Side-chain replacements in a minibinder against a Halomonas MarR regulator

The target was a MarR family transcriptional regulator from Halomonas, possibly a single domain of it, with this sequence: MQVIGIPSGSEVKHSAYIDHIRSGACRRQQEAALAVLALSAQPLTRHEIAELAGMALSGACGRVAELLDLDYVEVAGTVKPAGVRSPRSTLQLTDKGRTEAARILEELAA

The starting design was a 65-residue minibinder: MSREELIRRIREELSPEQARSILHFLAVALDGSGGNLPPPNEGQTVDDFFENMRALLRLIRELNQ

Here is the predicted structure of the unmutated complex.
Amino acid sequence: MQVIGIPSGSEVKHSAYIDHIRSGACRRQQEAALAVLALSAQPLTRHEIAELAGMALSGACGRVAELLDLDYVEVAGTVKPAGVRSPRSTLQLTDKGRTEAARILEELAA
Amino acid sequence: MSREELIRRIREELSPEQARSILHFLAVALDGSGGNLPPPNEGQTVDDFFENMRALLRLIRELNQ
């Protein structure tokens, strides 16, 4: 029996469509972000992840938010690149994230 | 493994577009100097990233043998 308080019909419809679009492309982008971080010798900003992995900055921000929530990624520190007004967070893999990234890299090197 | 030999093989064995992207990756991800390099080719995709990393990992494996 489902929980009482089912979302509105509009929210349910858009959520299902969004989930369908995101399930394939978002997973591939999540995997790319994890691989970028695993192959890097230092923590990276969201801008660097986007650039290296071949995704728009907005996509990288969304993927990083998801990976932070899943505890695959964590904030390592901040940097202030030349010409940038505000410090940018740098990101690194957690132990959980490193295990998942290792699986991804093993498949890539196979 | 010789870094000079890896860079040489990247430039010689891969397409110019792929070599540019991989060398940019190495500069950013390994050296922390990507802010001083031009960005990779416009229109790079996640699929391109995985193809590039597959090629890079293959070259590293070959050089470590």
């Amino acid at each position: 029996m489902q929980v009482i308080g089912i979302p509105s019909g509009s929210e349910v419809k858009h959520s299902a469509y969004i989930d369908h679009i995101r399930s394939g492309a978002c997973r591939r982008q999540q995997e790319a972000a994890l691989a970028v971080l695993a192959l890097s010798a230092q923590p990276l900003t969201r801008h660097e992840i986007a650039e290296l992995a071949g995704m728009a900055l907005s996509g990288a921000c969304g993927r990083v938010a998801e990976l932070l929530d899943l505890d695959y990624v964590e904030v390592a520190g901040t940097v202030k690149p030349a010409g940038v007004r505000s410090p940018r967070s740098t990101l690194q893999l957690t132990d959980k994230g490193r295990t998942e990234a290792a699986r991804i890299l093993e498949e890539l090197a196979a | 493994m010789s870094r000079e030999e890896l860079i040489r093989r990247i430039r010689e064995e891969l397409s110019p577009e792929q070599a540019r992207s991989i060398l940019h990756f190495l500069a950013v991800a390994l050296d922390g100097s990507g802010g001083n390099l031009p960005p990779p080719n416009e229109g790079q995709t996640v699929d391109d990233f995985f193809e590039n990393m597959r090629a890079l990992l293959r070259l590293i494996r070959e050089l470590n043998q």

The site combined three helical stretches of the target, Arg28 to Leu39, Glu48 to Ala53 and Ile104 to Ala109, with loops at Ser40 to Leu44 and Gly54 to Met55. From the binder's second helix, His24, Phe25, Val28 and Ala29 met the target around Leu39, Gln42, Glu51 and Leu52. From its third, Val46, Phe49, Phe50, Met53 and Leu57 covered a largely nonpolar surface, while Asp47 formed a salt bridge with target Arg28.

All structures and effects on binding described here were inferred by computation, and none was observed experimentally. Each trial altered binder residues in the working design, the best so far, and was compared with it.

Trial 1. Pro39Tyr and Phe50Val together were predicted to impair binding greatly. Phe50 had rested against target Arg28, Glu31, Ala32 and Leu108, whereas the short valine only grazed Arg28 and Leu108. Binder position 39, in a loop, stayed at the fringe of target Glu51, and binder His24 and Val28 lost some packing. Removing the ring was a plausible cause, although the two replacements were not separated. Neither was kept.

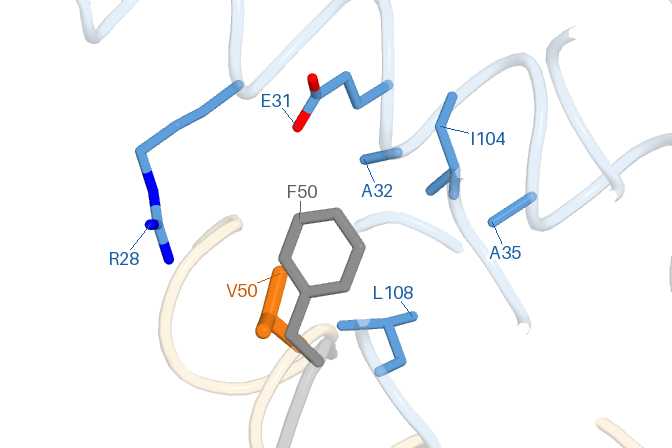
Phe50Val beside target Arg28, Glu31, Ala32 and Leu108, with the old side chain gray, the new one orange and target residues blue. The close-ups each come from a single predicted structure, whose polar contacts are dashed; some don't hold up in repeat predictions, and the text doesn't count them.

Trial 2. With Thr45Phe, the modelled interaction got weaker. Threonine and phenylalanine at this loop position both merely brushed target Ala53 and Gly54, so the ring added nonpolar surface without finding a partner. Farther away, binder Leu57 lost its packing against target Leu108. Thr45 stayed.

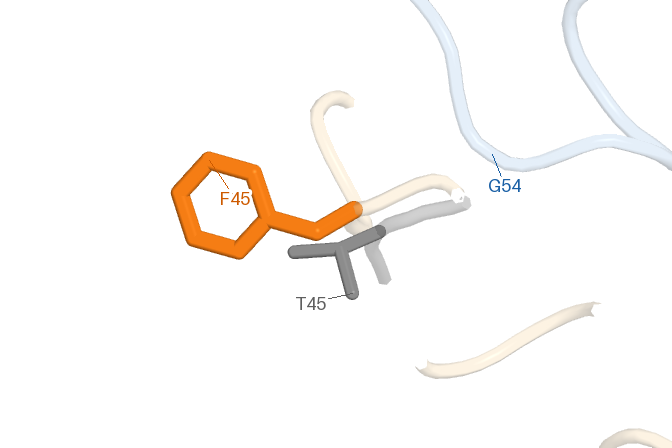
Thr45Phe near target Gly54.

Trial 3. His24Tyr left predicted binding essentially unchanged. Tyrosine preserved the histidine's hydrogen bond and packing with target Glu51, and its larger ring also reached target Leu52. Both side chains can donate a hydrogen bond to a carboxylate, which may explain their equivalence. The working design retained histidine.

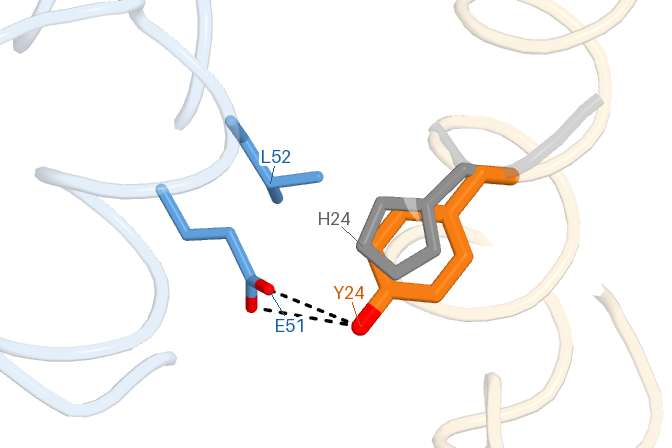
His24Tyr with target Glu51 and Leu52.

Trial 4. Leu30Glu was inferior by the score and was discarded. The leucine, on the second helix, had made glancing contact with target Leu39, Ala41 and Gln42, and glutamate kept only the last two. None of these residues offers a positive charge, so a carboxylate may have been poorly accommodated there.

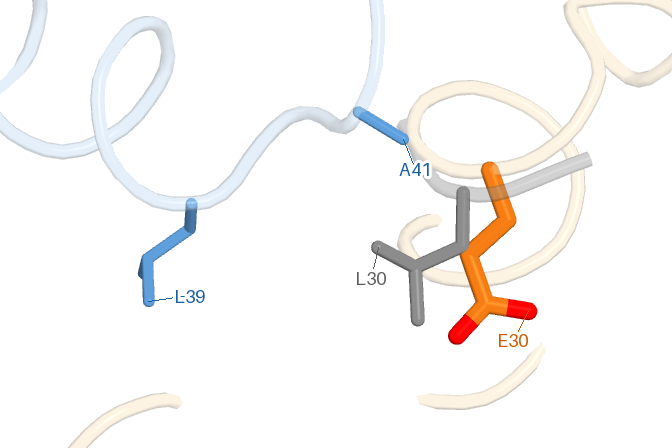
Leu30Glu near target Leu39 and Ala41.

Trial 5. Thr45Tyr scored below the working design. Like phenylalanine, tyrosine only skimmed target Ala53 and Gly54. Binder Leu57 again lost its packing with target Leu108, and binder Val28 lost its packing with target Glu48. Threonine, which was retained, can cap the start of a helix, so both aromatic residues may have unsettled the third helix just beyond it.

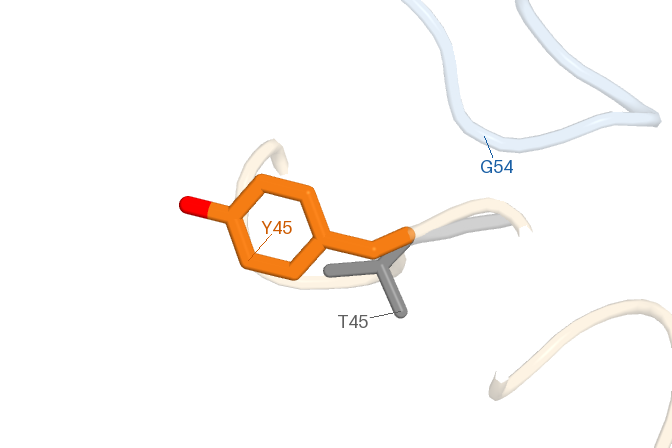
Thr45Tyr beside target Gly54.

Trial 6. Predicted binding was much weaker with Val28Ser and Val46Asp, and the pair was dropped. Binder Val28 had lain against target Glu48 and Leu52, with a backbone hydrogen bond to Gln42. Val46 had touched target Arg28, Gln29, Ala32 and Met55 and shared a main-chain hydrogen bond with Gly54. The variant could not be placed reliably, leaving its contacts unknown. Polar groups are costly to bury, but either replacement, or both, could have been responsible.

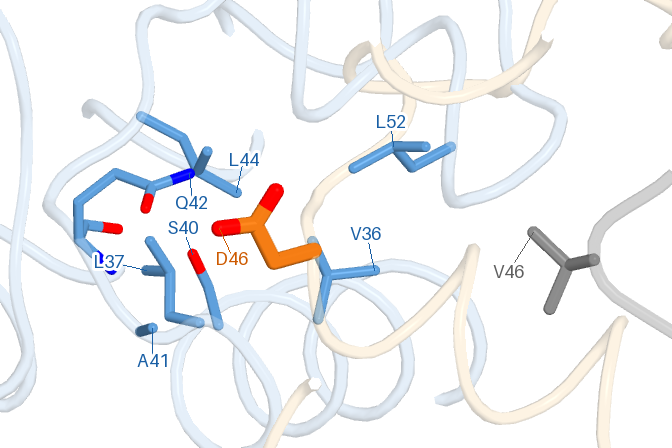
Val46Asp in the variant laid onto the earlier design's pose, with target residues including Val36, Ser40, Gln42 and Leu52.

Trial 7. His24Tyr combined with Leu30Gln was predicted to improve binding, and both entered the working design. Tyr24 again held target Glu51 and reached Leu52. Gln30 lightly touched target Ala41 and Gln42, while binder Arg54 lost its hydrogen bond to the backbone of target Leu108. Since His24Tyr alone had been neutral, the gain presumably required glutamine, by itself or in concert with tyrosine. Glutamine made the same slight contacts as glutamate in trial 4, suggesting that the uncharged amide suited this edge better, though the contacts did not explain the gain.

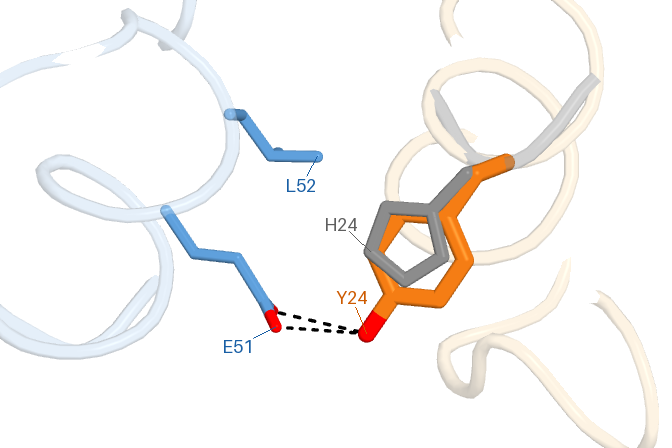
His24Tyr alongside target Glu51 and Leu52.

Trial 8. Arg54Leu weakened the modelled interaction and was not adopted. On the third helix, both arginine and leucine leaned against target Leu108, so the contacts gave no clear reason. Arginine's polar tip may have been better suited to the target's nearby backbone carbonyls, although no such hydrogen bond was present in the working design.

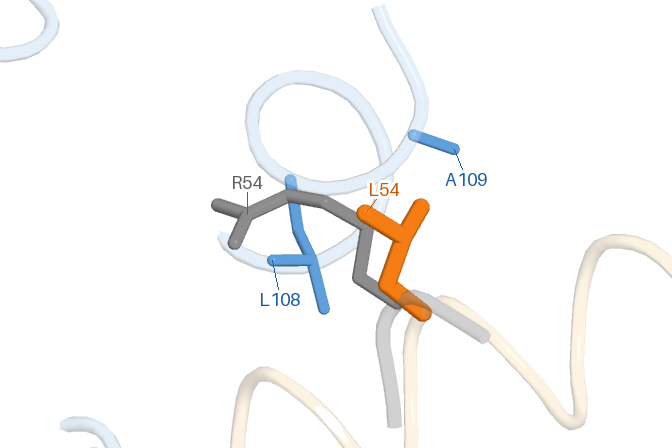
Arg54Leu near target Leu108 and Ala109.

Trial 9. Phe50Met scored about level with the working design, which kept phenylalanine. Methionine reached the same four target residues: Arg28, Glu31, Ala32 and Leu108. Its neighbors adjusted, with binder Phe49 trading target Ala35 for Leu52, Leu57 reaching target Leu105, and Arg54 regaining its hydrogen bond to the Leu108 backbone. A long, flexible nonpolar chain could apparently stand in for the ring.

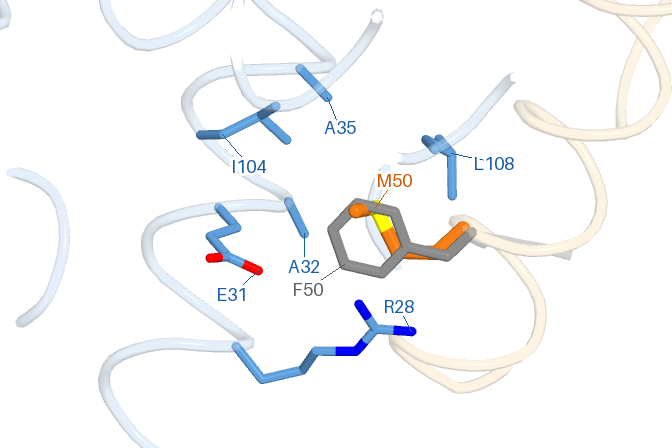
Phe50Met among target Arg28, Glu31, Ala32 and Leu108.

Trial 10. Phe50Ala was far inferior by the score and was rejected. Of the phenylalanine's four partners, the methyl group kept only a faint contact with target Leu108. On the second helix, binder Val28 and Ala29 also lost their backbone hydrogen bonds to target Gln42. Together with the methionine result, this suggested that bulk at position 50 helped seat the whole binder, and it made valine the likelier cause in trial 1.

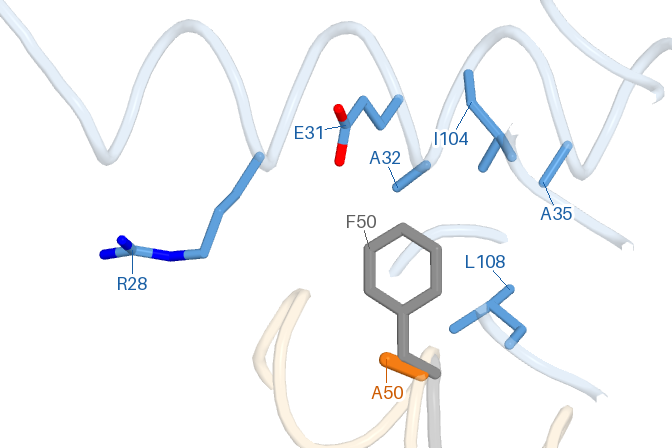
Phe50Ala facing target Arg28, Glu31, Ala32 and Leu108.

Trial 11. The modelled interaction got much weaker with Tyr24Met and Phe49Trp, so neither was retained. Met24 still met target Leu52 but lost both the hydrogen bond and the packing with Glu51. Trp49 kept the phenylalanine's contacts with target Ala32, Ala35, Val36 and Ala53, adding Leu39 and a hydrogen bond to the Leu52 backbone. Additional contacts thus did not ensure a better design. The lost Glu51 bond, crowding by the larger ring, or both might have accounted for the decline.

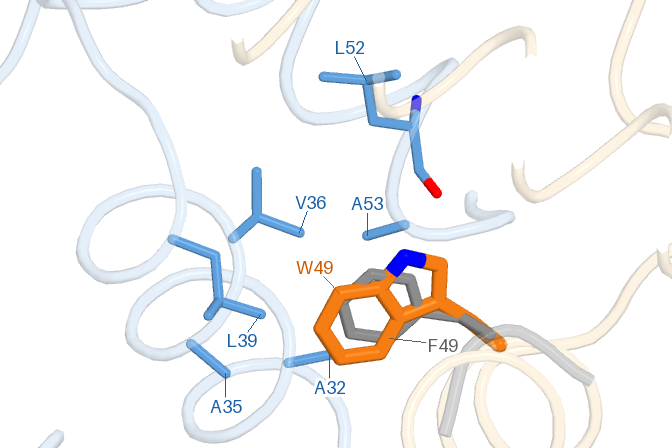
Phe49Trp among target Ala32, Ala35, Val36, Leu39, Leu52 and Ala53.

Trial 12. Ala29Lys was predicted to impair binding severely. Alanine had nestled against target Ser40, with its backbone hydrogen-bonded to Ser40, Gln42 and the main chain of Ala41. Lysine touched target Leu39 and Ser40 but lost all these bonds, and binder Val28 lost its own to Gln42. The long side chain probably held the helix away from the target loop. Alanine was kept.

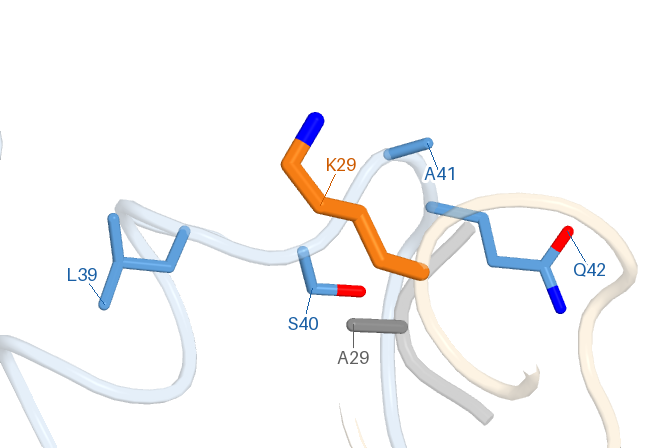
Ala29Lys at target Leu39, Ser40, Ala41 and Gln42.

Trial 13. Arg61Gln made no appreciable difference to predicted binding and was not carried forward. Arginine, late in the third helix, had donated a hydrogen bond to the backbone of target Ala109, which the shorter glutamine scarcely reached. That peripheral bond seemed to contribute little, perhaps because water could substitute for it.

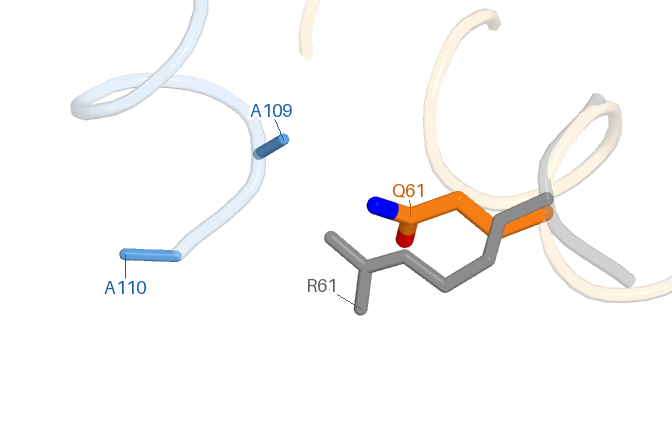
Arg61Gln near target Ala109 and Ala110.

Trial 14. Phe25Tyr with Leu57Val scored far below the working design, and both were abandoned. Phe25 had contacted target Val36, Leu39 and Leu52, but tyrosine kept only Leu52. Val57 touched target Ala109 in place of Leu108. Binder Val28 and Ala29 lost their hydrogen bonds to target Gln42, and Ala29 also lost that to Ser40. A hydroxyl may have been unwelcome in the nonpolar patch, or valine too short and poorly suited to a helix; the trial could not distinguish these causes.

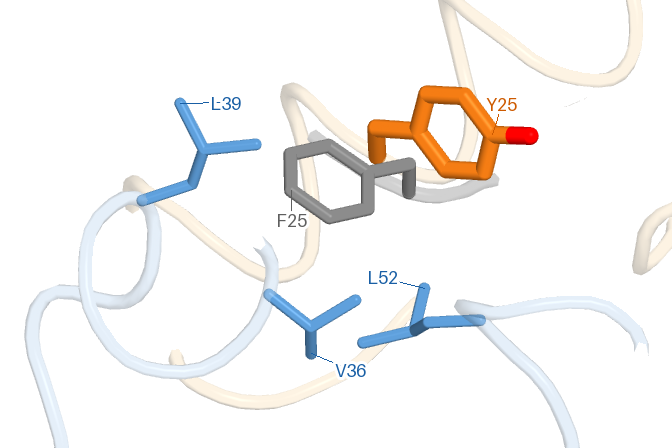
Phe25Tyr with target Val36, Leu39 and Leu52.

Trial 15. Predicted binding was stronger with Gln44Tyr, which joined the working design. The glutamine, in the loop preceding the third helix, had only grazed target Leu52 and Gly54. Tyrosine settled against Gly54, although binder Val46 lost its packing with target Gln29. Glycine leaves its backbone exposed, and a flat ring lying against that surface probably explained the gain.

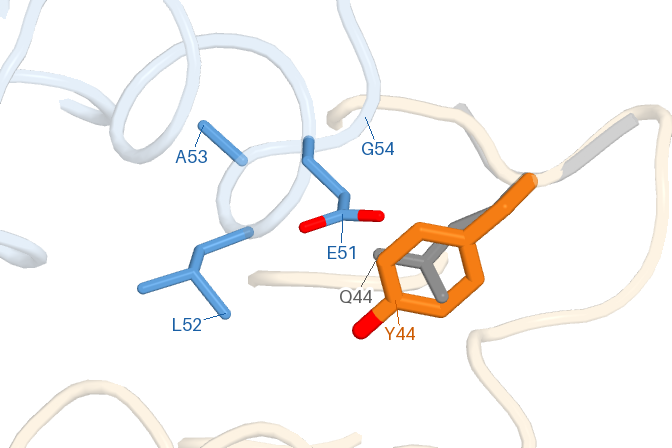
Gln44Tyr beside target Leu52, Ala53 and Gly54.

Trial 16. Pro40Ile neither strengthened nor weakened the modelled interaction noticeably, and proline stayed. This loop proline had brushed target Glu51, whereas isoleucine made nonpolar contact with target Leu52. Any benefit may have been offset by losing proline's restraint on the loop.

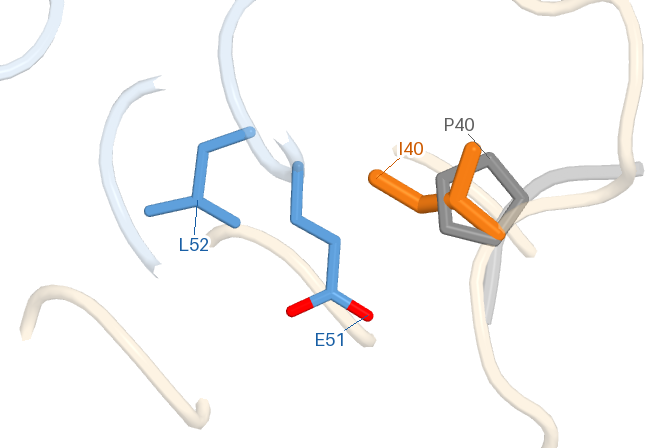
Pro40Ile near target Glu51 and Leu52.

Trial 17. Ser2Thr and Leu57Phe together were roughly equivalent to the working design by the score and were not adopted. Binder position 2 made no persistent contact with the target as either residue. Phe57 extended the leucine's contacts with target Leu108 and Ala109 to include Leu39 and Leu105, and binder Val46 recovered target Gln29. The surface appeared to accept a larger hydrophobic group without rewarding it.

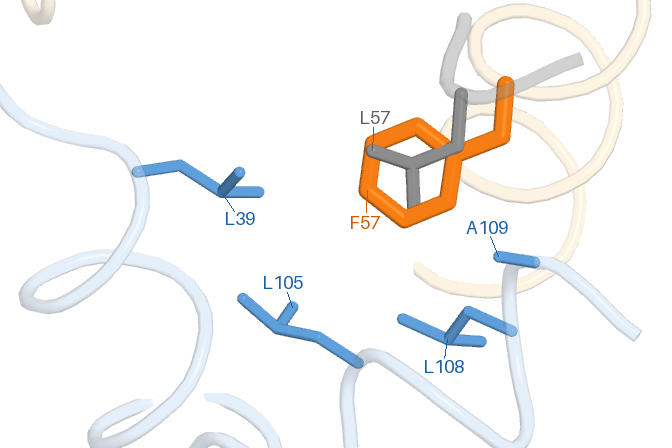
Leu57Phe among target Leu39, Leu105, Leu108 and Ala109.

The best design overall was that of trial 15, carrying His24Tyr, Leu30Gln and Gln44Tyr: MSREELIRRIREELSPEQARSILYFLAVAQDGSGGNLPPPNEGYTVDDFFENMRALLRLIRELNQ

Its predicted binding was much stronger than that of the starting design, and its interface was modelled with confidence. In this final model, binder Gln30 formed a hydrogen bond to the backbone of target Leu39, a possible role for the amide that had not appeared in trial 7.

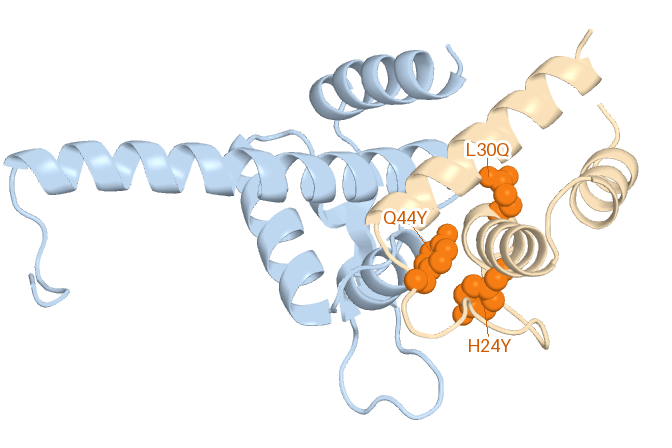
The whole final complex, with the target pale blue, the binder pale orange and side chains that differ from the start as orange spheres.

The predictions favored a well-filled nonpolar center. Binder position 50 needed a large hydrophobic side chain, phenylalanine or methionine, between target Arg28, Glu31, Ala32 and Leu108. Position 57 accepted leucine or phenylalanine. Phe25, Val28, Val46 and Phe49 covered the surface around target Ala32, Val36, Leu39 and Leu52 and were best left alone, although their replacements were tested only in pairs. Met53 against target Leu39 and the salt bridge from Asp47 to target Arg28 went untested.

Around this center, the models preferred a small residue at binder position 29, allowing backbone hydrogen bonds to the target's Ser40 to Gln42 loop, and tyrosine at 44 against target Gly54. They also favored glutamine at 30 together with tyrosine at 24, where a hydrogen-bond donor faced target Glu51. Binder positions 40 and 61 tolerated the changes tried. The choices to avoid, by prediction, were a small side chain at 50, lysine at 29, glutamate at 30, an aromatic ring in place of Thr45 and leucine in place of Arg54.